Student: The target is the bifunctional 4-hydroxy-2-oxoglutarate aldolase/2-dehydro-3-deoxy-phosphogluconate aldolase from Listeria: MLTMEKDQLMAIIRDVAKEDIIPIVELLLEEGITTLEVSLSNETKGLACLEALSQHFSAKQLTIGAGTVVEKNQIQKVKQAGATFIITPGFEKSIVEECLKQDIAVFPGVFSPGEIMEGIQLGVEIFKVFPAGTLGPTYIKSLRGPFPNIHLMAVGGVDSGNIAEFKAAGCDSYAIGSELVPRGATKAMLNQIRENVKAFQR

The starting design is a 73-residue minibinder: EEDREEQQERFGRLLKEAMADPDSPEARAFLARYGGGRAPRFLRRQARRMIRLFRAAGFIPAEVERRFLRAFS

Predicted structure:
Amino acid sequence: MLTMEKDQLMAIIRDVAKEDIIPIVELLLEEGITTLEVSLSNETKGLACLEALSQHFSAKQLTIGAGTVVEKNQIQKVKQAGATFIITPGFEKSIVEECLKQDIAVFPGVFSPGEIMEGIQLGVEIFKVFPAGTLGPTYIKSLRGPFPNIHLMAVGGVDSGNIAEFKAAGCDSYAIGSELVPRGATKAMLNQIRENVKAFQR
Amino acid sequence: EEDREEQQERFGRLLKEAMADPDSPEARAFLARYGGGRAPRFLRRQARRMIRLFRAAGFIPAEVERRFLRAFS
């Protein structure tokens, strides 16, 4: 089963063209970010990036997942493109079940204890608390109490200025989008992306 | 063109702000823009879940919950 390490950052890639993704991910690897999700909001671009990444990098270098998976028919597509895990924007039992049937890890988006309990019963171990910034660290702390042994990944509204509050609230890992890799980023933005990563590492 | 999760993040923040100060001009503008069926289905579903969650957590009073649930029915 795929796992996330304590305090690990995951990069969320949104709307990046396949010709730009390799230099960007080489930079991310240099800075110590070894896990990423590629958003399927633009499915064609997302699948092209997944294919390019899986063909260029070994699984020992880079762990690649697909995000914004909202339909069952996307699961096989992202597996064939090289994704090893799936992240959903919300909890949909049928999608979680299908991921498990197809032997691909799934990190479902959750709001509530009920969704976490349902995911536990299905065998989910990593839960995306989304949108974390909106829910807030106080709520997430109360959510952590009943579930001391699950992995909570904070997603949405987490930046270098507030990430410590989410850690204190009991989050175990973090997926970061535009605050790390701007939406639509190109290889001309590598210096900006490097500085963004460094801001999280301080 | 906008990413679905980015829409969910922005919408969630605006809804939370509106519920925290429901008589503000910003809350009225939010409801005028997104209430009454004007928001996409996935955002309306998110709204209902978030409103009920905030009520159960004690962050908003019952009157605010009823008002906002009606707007996103």

What is the site like?

Tutor: Binder helix 1 lies by the target's positively charged R14, K128 and R183, and against F130 and T134. Helix 3 meets the target's aromatic F111 and Y139 and acidic E92 and E115. All structures and outcomes here are computed predictions, not measurements.

Student: The first step is Q46M, where the binder's glutamine rests on target F111. Does binding rise?

Tutor: No, predicted binding stays about flat, so the starting design is retained. Methionine also reaches target P131, without evident benefit.

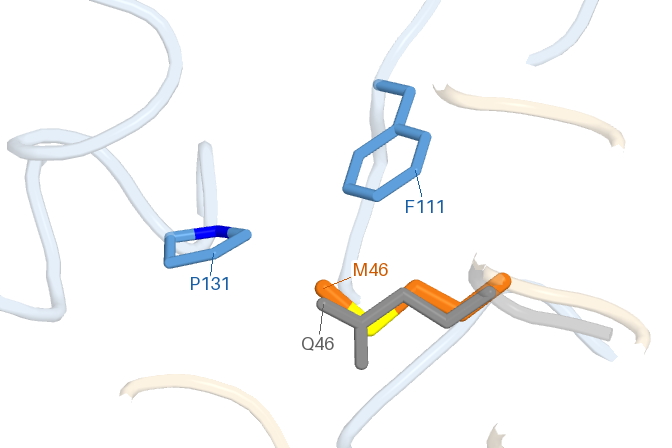
Q46M beside target F111 and P131, with the old side chain gray, the new one orange and target residues blue. These views use one predicted model apiece and draw its polar contacts as dashes; the description keeps to bonds found in a majority of the models.

Student: Binder E5 forms salt bridges with target R14 and K128, touches P89 and F130, and lies near E37. What does E5Y do to binding?

Tutor: Predicted binding is greatly reduced. The binder cannot be placed reliably, so the new contacts are unknown. Lost charge pairing, added bulk or both may be responsible.

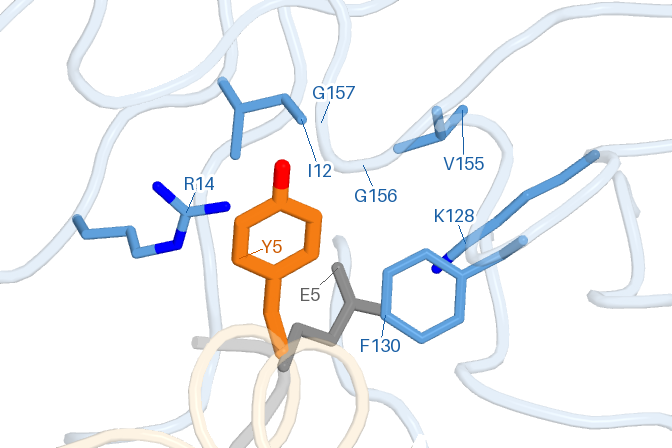
E5Y among target R14, K128, F130 and G156.

Student: Binder E9 pairs with target R14 and lies against F130 and G156. Is E9N favourable?

Tutor: No, it is predicted to be unfavourable. Asparagine keeps the packing but loses the salt bridge, a plausible cause. Binder R4 also loses its backbone hydrogen bond to target S41.

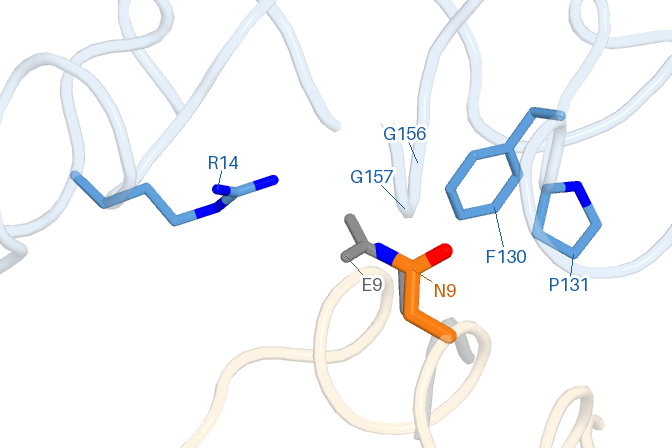
E9N near target R14, F130 and G156.

Student: F59, in a binder loop, leans on target Y139. Does F59V loosen the hold?

Tutor: No, the modelled hold is essentially unaffected, and F59 stays. Valine makes no lasting target contact, suggesting that the ring contributes little.

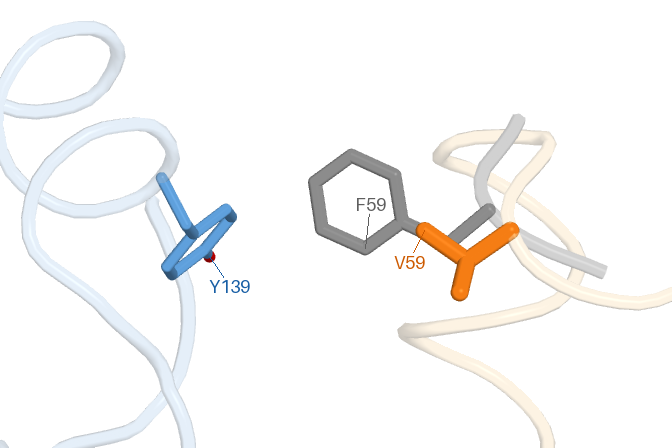
F59V beside target Y139.

Student: Back at binder E9, the partner of target R14, is E9M stronger, weaker or no change?

Tutor: Weaker, by prediction. Like asparagine, methionine touches target F130 and G156 without the salt bridge. Polar and hydrophobic replacements both fall short, which points to the negative charge.

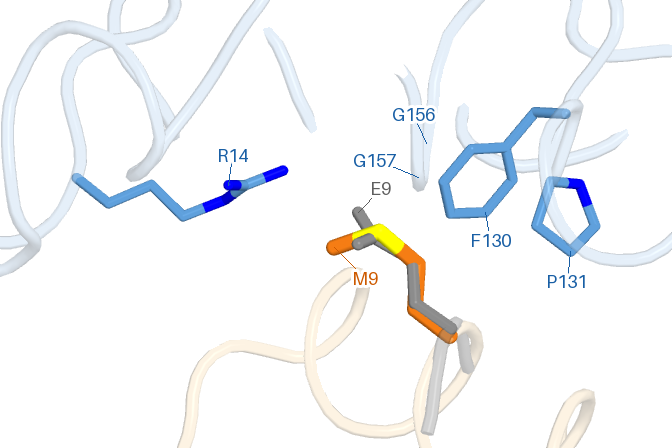
E9M near target R14, F130 and G156.

Student: R49 in binder helix 3 lies on target F111 and pairs with E115. Does binding rise with R49Y?

Tutor: No, predicted binding falls. Tyrosine touches target F111 and S112 and hydrogen-bonds to Y139 and the F111 backbone. That apparently cannot make up for the salt bridge, though binder R4 and K16 also lose contacts.

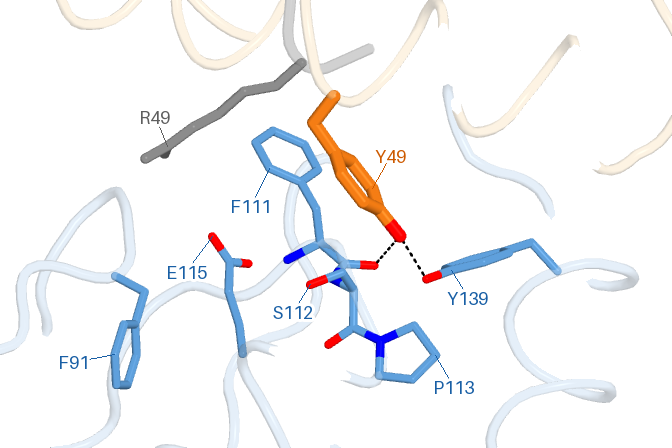
R49Y among target F111, S112, E115 and Y139.

Student: Binder K16 touches target T134 and hydrogen-bonds to its backbone, while binder L53 meets target Y139. What is the consequence of K16Y+L53F?

Tutor: Computed binding is sharply reduced, and no trustworthy bound arrangement emerges. The rings may crowd the interface, or the lysine's hydrogen bond may be missed. Neither mutation can be blamed individually.

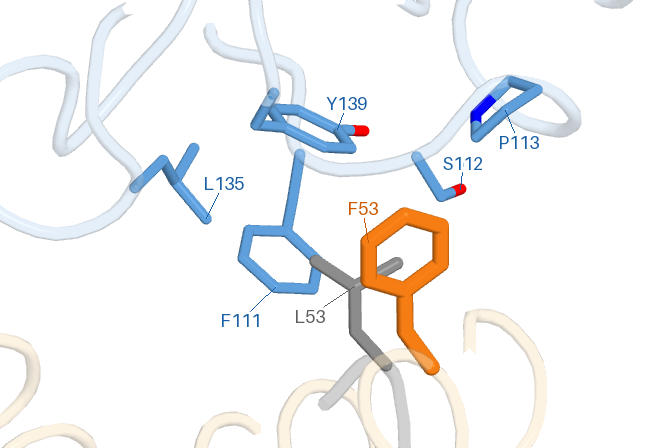
L53F near target F111, L135 and Y139.

Student: Binder E6 forms salt bridges with target R14 and R183. Is E6Y a favourable change?

Tutor: No, the prediction is strongly unfavourable, leaving the binder's placement uncertain. As at position 5, a bulky neutral ring probably cannot replace an acid between positive charges.

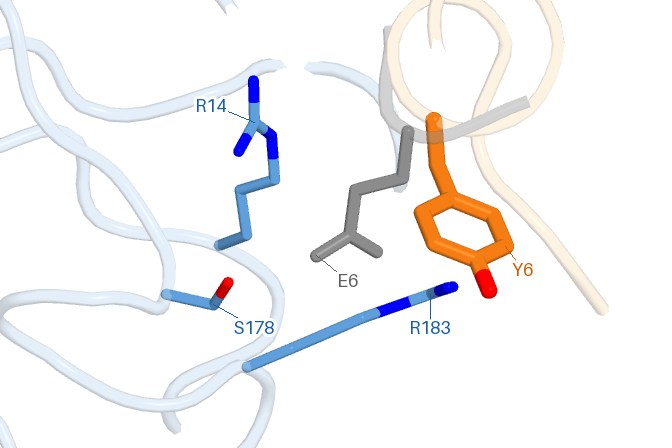
E6Y beside target R14, S178 and R183.

Student: Still in the starting design, binder M50 touches target T134, and binder L53 touches target Y139. Does M50L+L53V reduce the hold?

Tutor: No, the predicted hold becomes firmer, making this the best design so far. Both residues keep their partners and add target F111, so these branched hydrophobic side chains may fit its ring better. Binder R13 and F54 gain contact with target T134, while binder E9 leaves target F130 and binder Q46 eases off F111. This step cannot divide the credit.

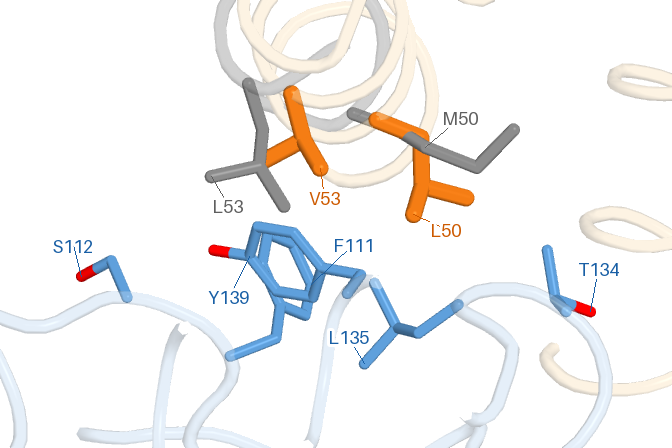
M50L+L53V against target F111, T134 and Y139.

Student: Binder V53 now touches target F111 and Y139, and binder F54 touches target T134. Does V53A+F54Y count as stronger, weaker or unchanged?

Tutor: Weaker in the prediction, so both are dropped. Alanine keeps target Y139 but loses F111, while tyrosine touches L135 and hydrogen-bonds to the T134 backbone. Other contacts shift too, including a restored salt bridge from binder E9 to target R14. Alanine may be too small, but the tyrosine could also be responsible.

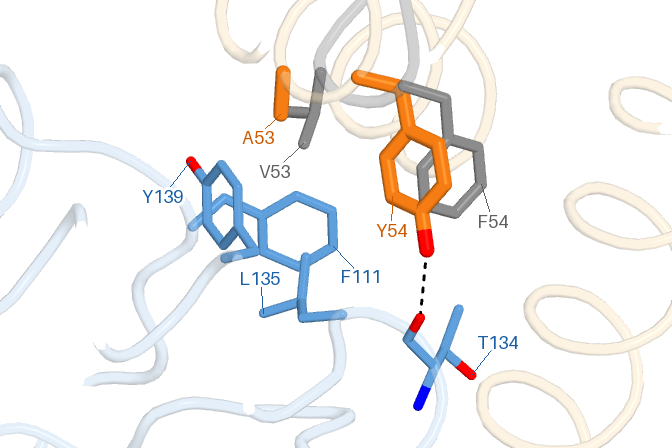
V53A+F54Y near target F111, T134, L135 and Y139.

Student: Q8 in binder helix 1 rests against target F130. Does Q8A raise binding?

Tutor: No, computed binding falls. Alanine still touches F130 but probably covers less of the ring. Binder R4 also loses target T68, although binder F54 gains L135.

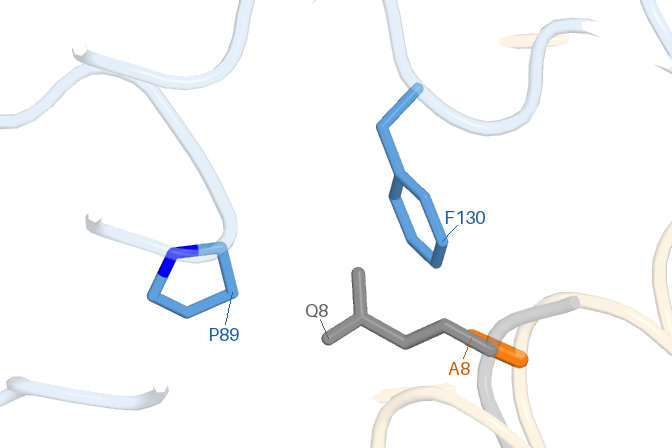
Q8A beside target P89 and F130.

Student: Binder G12, in the same helix, only grazes target T134. How would you summarise G12A?

Tutor: Predicted binding is enhanced, and A12 joins the best design so far. Alanine settles against T134, though binder R13 and F54 lose their contacts there. Its methyl group likely fills a small gap and may also steady the helix.

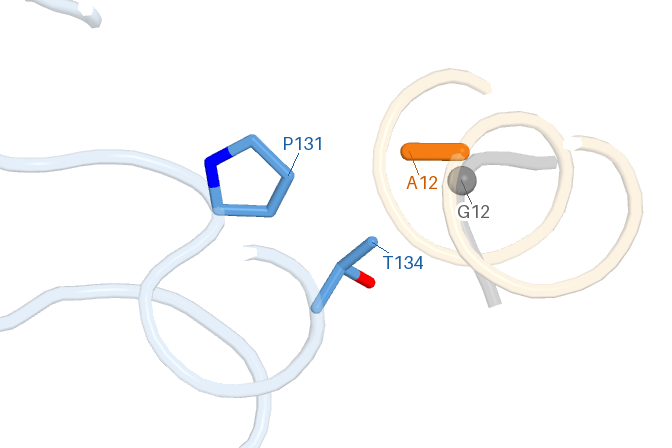
G12A beside target P131 and T134.

Student: Binder Q46 now just brushes target F111 and P131. Is Q46M favourable in this setting?

Tutor: Yes, it is predicted to be favourable and is carried forward. Methionine lies against target P131, a suitable nonpolar partner. The same mutation is neutral in the starting design, so its value seems to depend on the intervening changes. It reaches P131 in both settings, so contacts alone do not explain the difference.

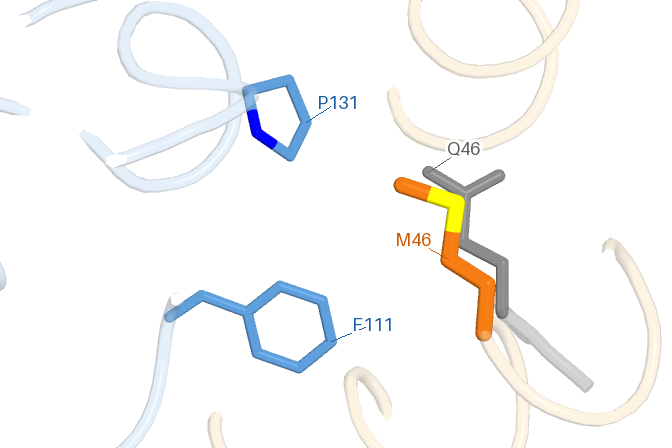
Q46M near target F111 and P131.

Student: Binder Q8 touches target F130, and binder A12 touches target T134. Does Q8V+A12Y weaken the hold?

Tutor: Yes, the modelled hold is far weaker. Valine keeps F130, while tyrosine lies against target F111, F130 and P131. Binder M46 loses P131, and binder R4 and E5 lose some packing. The large ring may displace its neighbours, though its effect is not separated from valine's.

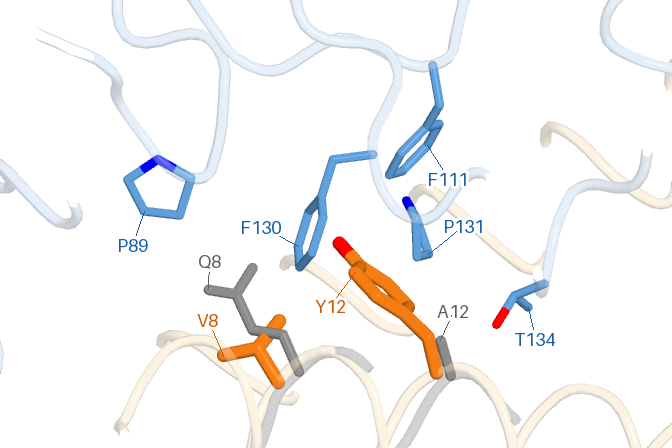
Q8V+A12Y among target F111, F130, P131 and T134.

Student: D3, in the binder's opening loop, pairs with target R14 and hydrogen-bonds to S39 and S41. Is D3A stronger, weaker or the same?

Tutor: It is expected to bind more weakly. Alanine hardly reaches the target. Binder R4 loses target S41 and T68, while binder E5 gains T68 but loses its R14 salt bridge. The aspartate probably positions this whole stretch.

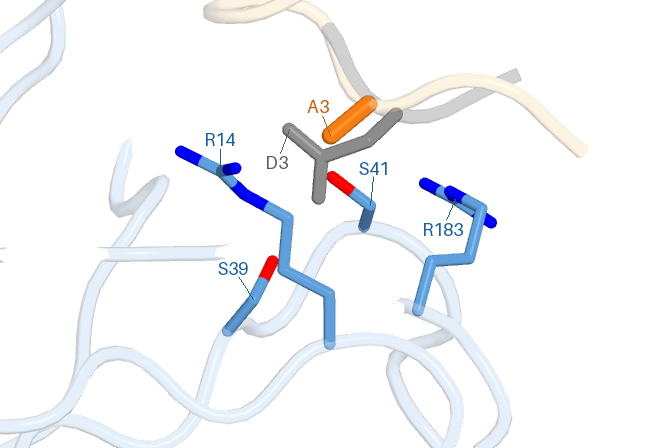
D3A near target R14, S39, S41 and R183.

Student: Binder L50 sits against target F111. Does binding rise with the reversal L50M?

Tutor: No, predicted binding falls. Methionine also touches F111, and binder F59 regains target Y139, so the contacts offer no clear cause. This does isolate a preference for leucine here, perhaps for its shape or lower flexibility.

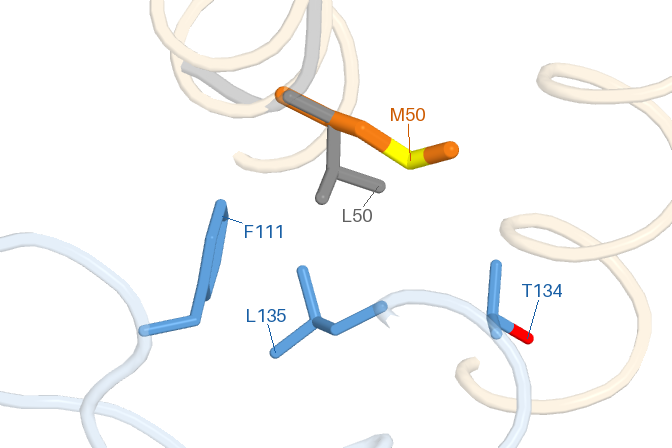
L50M beside target F111, T134 and L135.

Student: L14 in binder helix 1 has no persistent target contact. What is the effect of L14E?

Tutor: Computed binding is about unaltered, and L14 stays. Glutamate does not engage the target either, which probably explains the indifference.

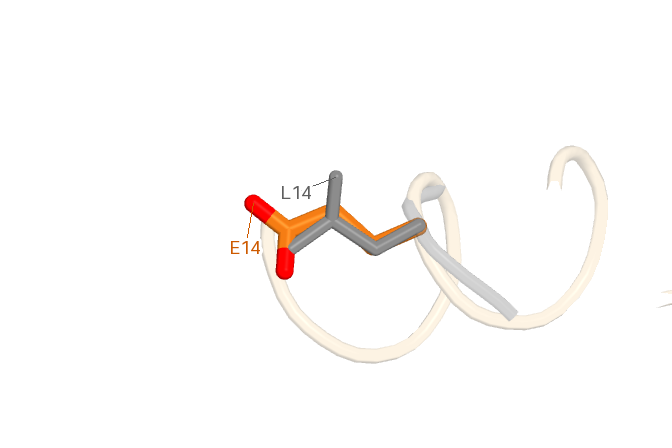
L14E, with no target residue close enough to draw.

Student: Which design is best overall?

Tutor: The one carrying G12A+Q46M+M50L+L53V, which has a confidently modelled interface and is predicted to bind far better than the start: EEDREEQQERFARLLKEAMADPDSPEARAFLARYGGGRAPRFLRRMARRLIRVFRAAGFIPAEVERRFLRAFS

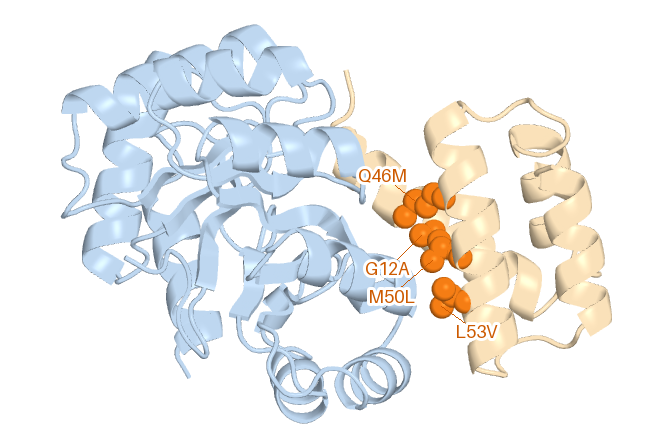
The final complex, with the target pale blue, the binder pale orange and side chains that differ from the start as orange spheres.

Student: What does this target want from a binder?

Tutor: The predictions favour acids at binder positions 3, 5 and 6, facing the target's patch of R14, K128 and R183. They also prefer binder E9 to asparagine or methionine, although its salt bridge is absent from the final design. Binder Q8 does better than alanine against target F130, and binder R49 better than tyrosine beside target E115.

Around target F111, P131, T134 and Y139, they favour small to medium nonpolar side chains: binder A12, L50 together with V53, and M46 once those are present. Binder positions 14 and 59 tolerate the substitutions tried.

They argue against removing those acids and against adding aromatic bulk at the interface. Every variant introducing tyrosine is predicted to bind worse, although several carry a second mutation that may share the blame.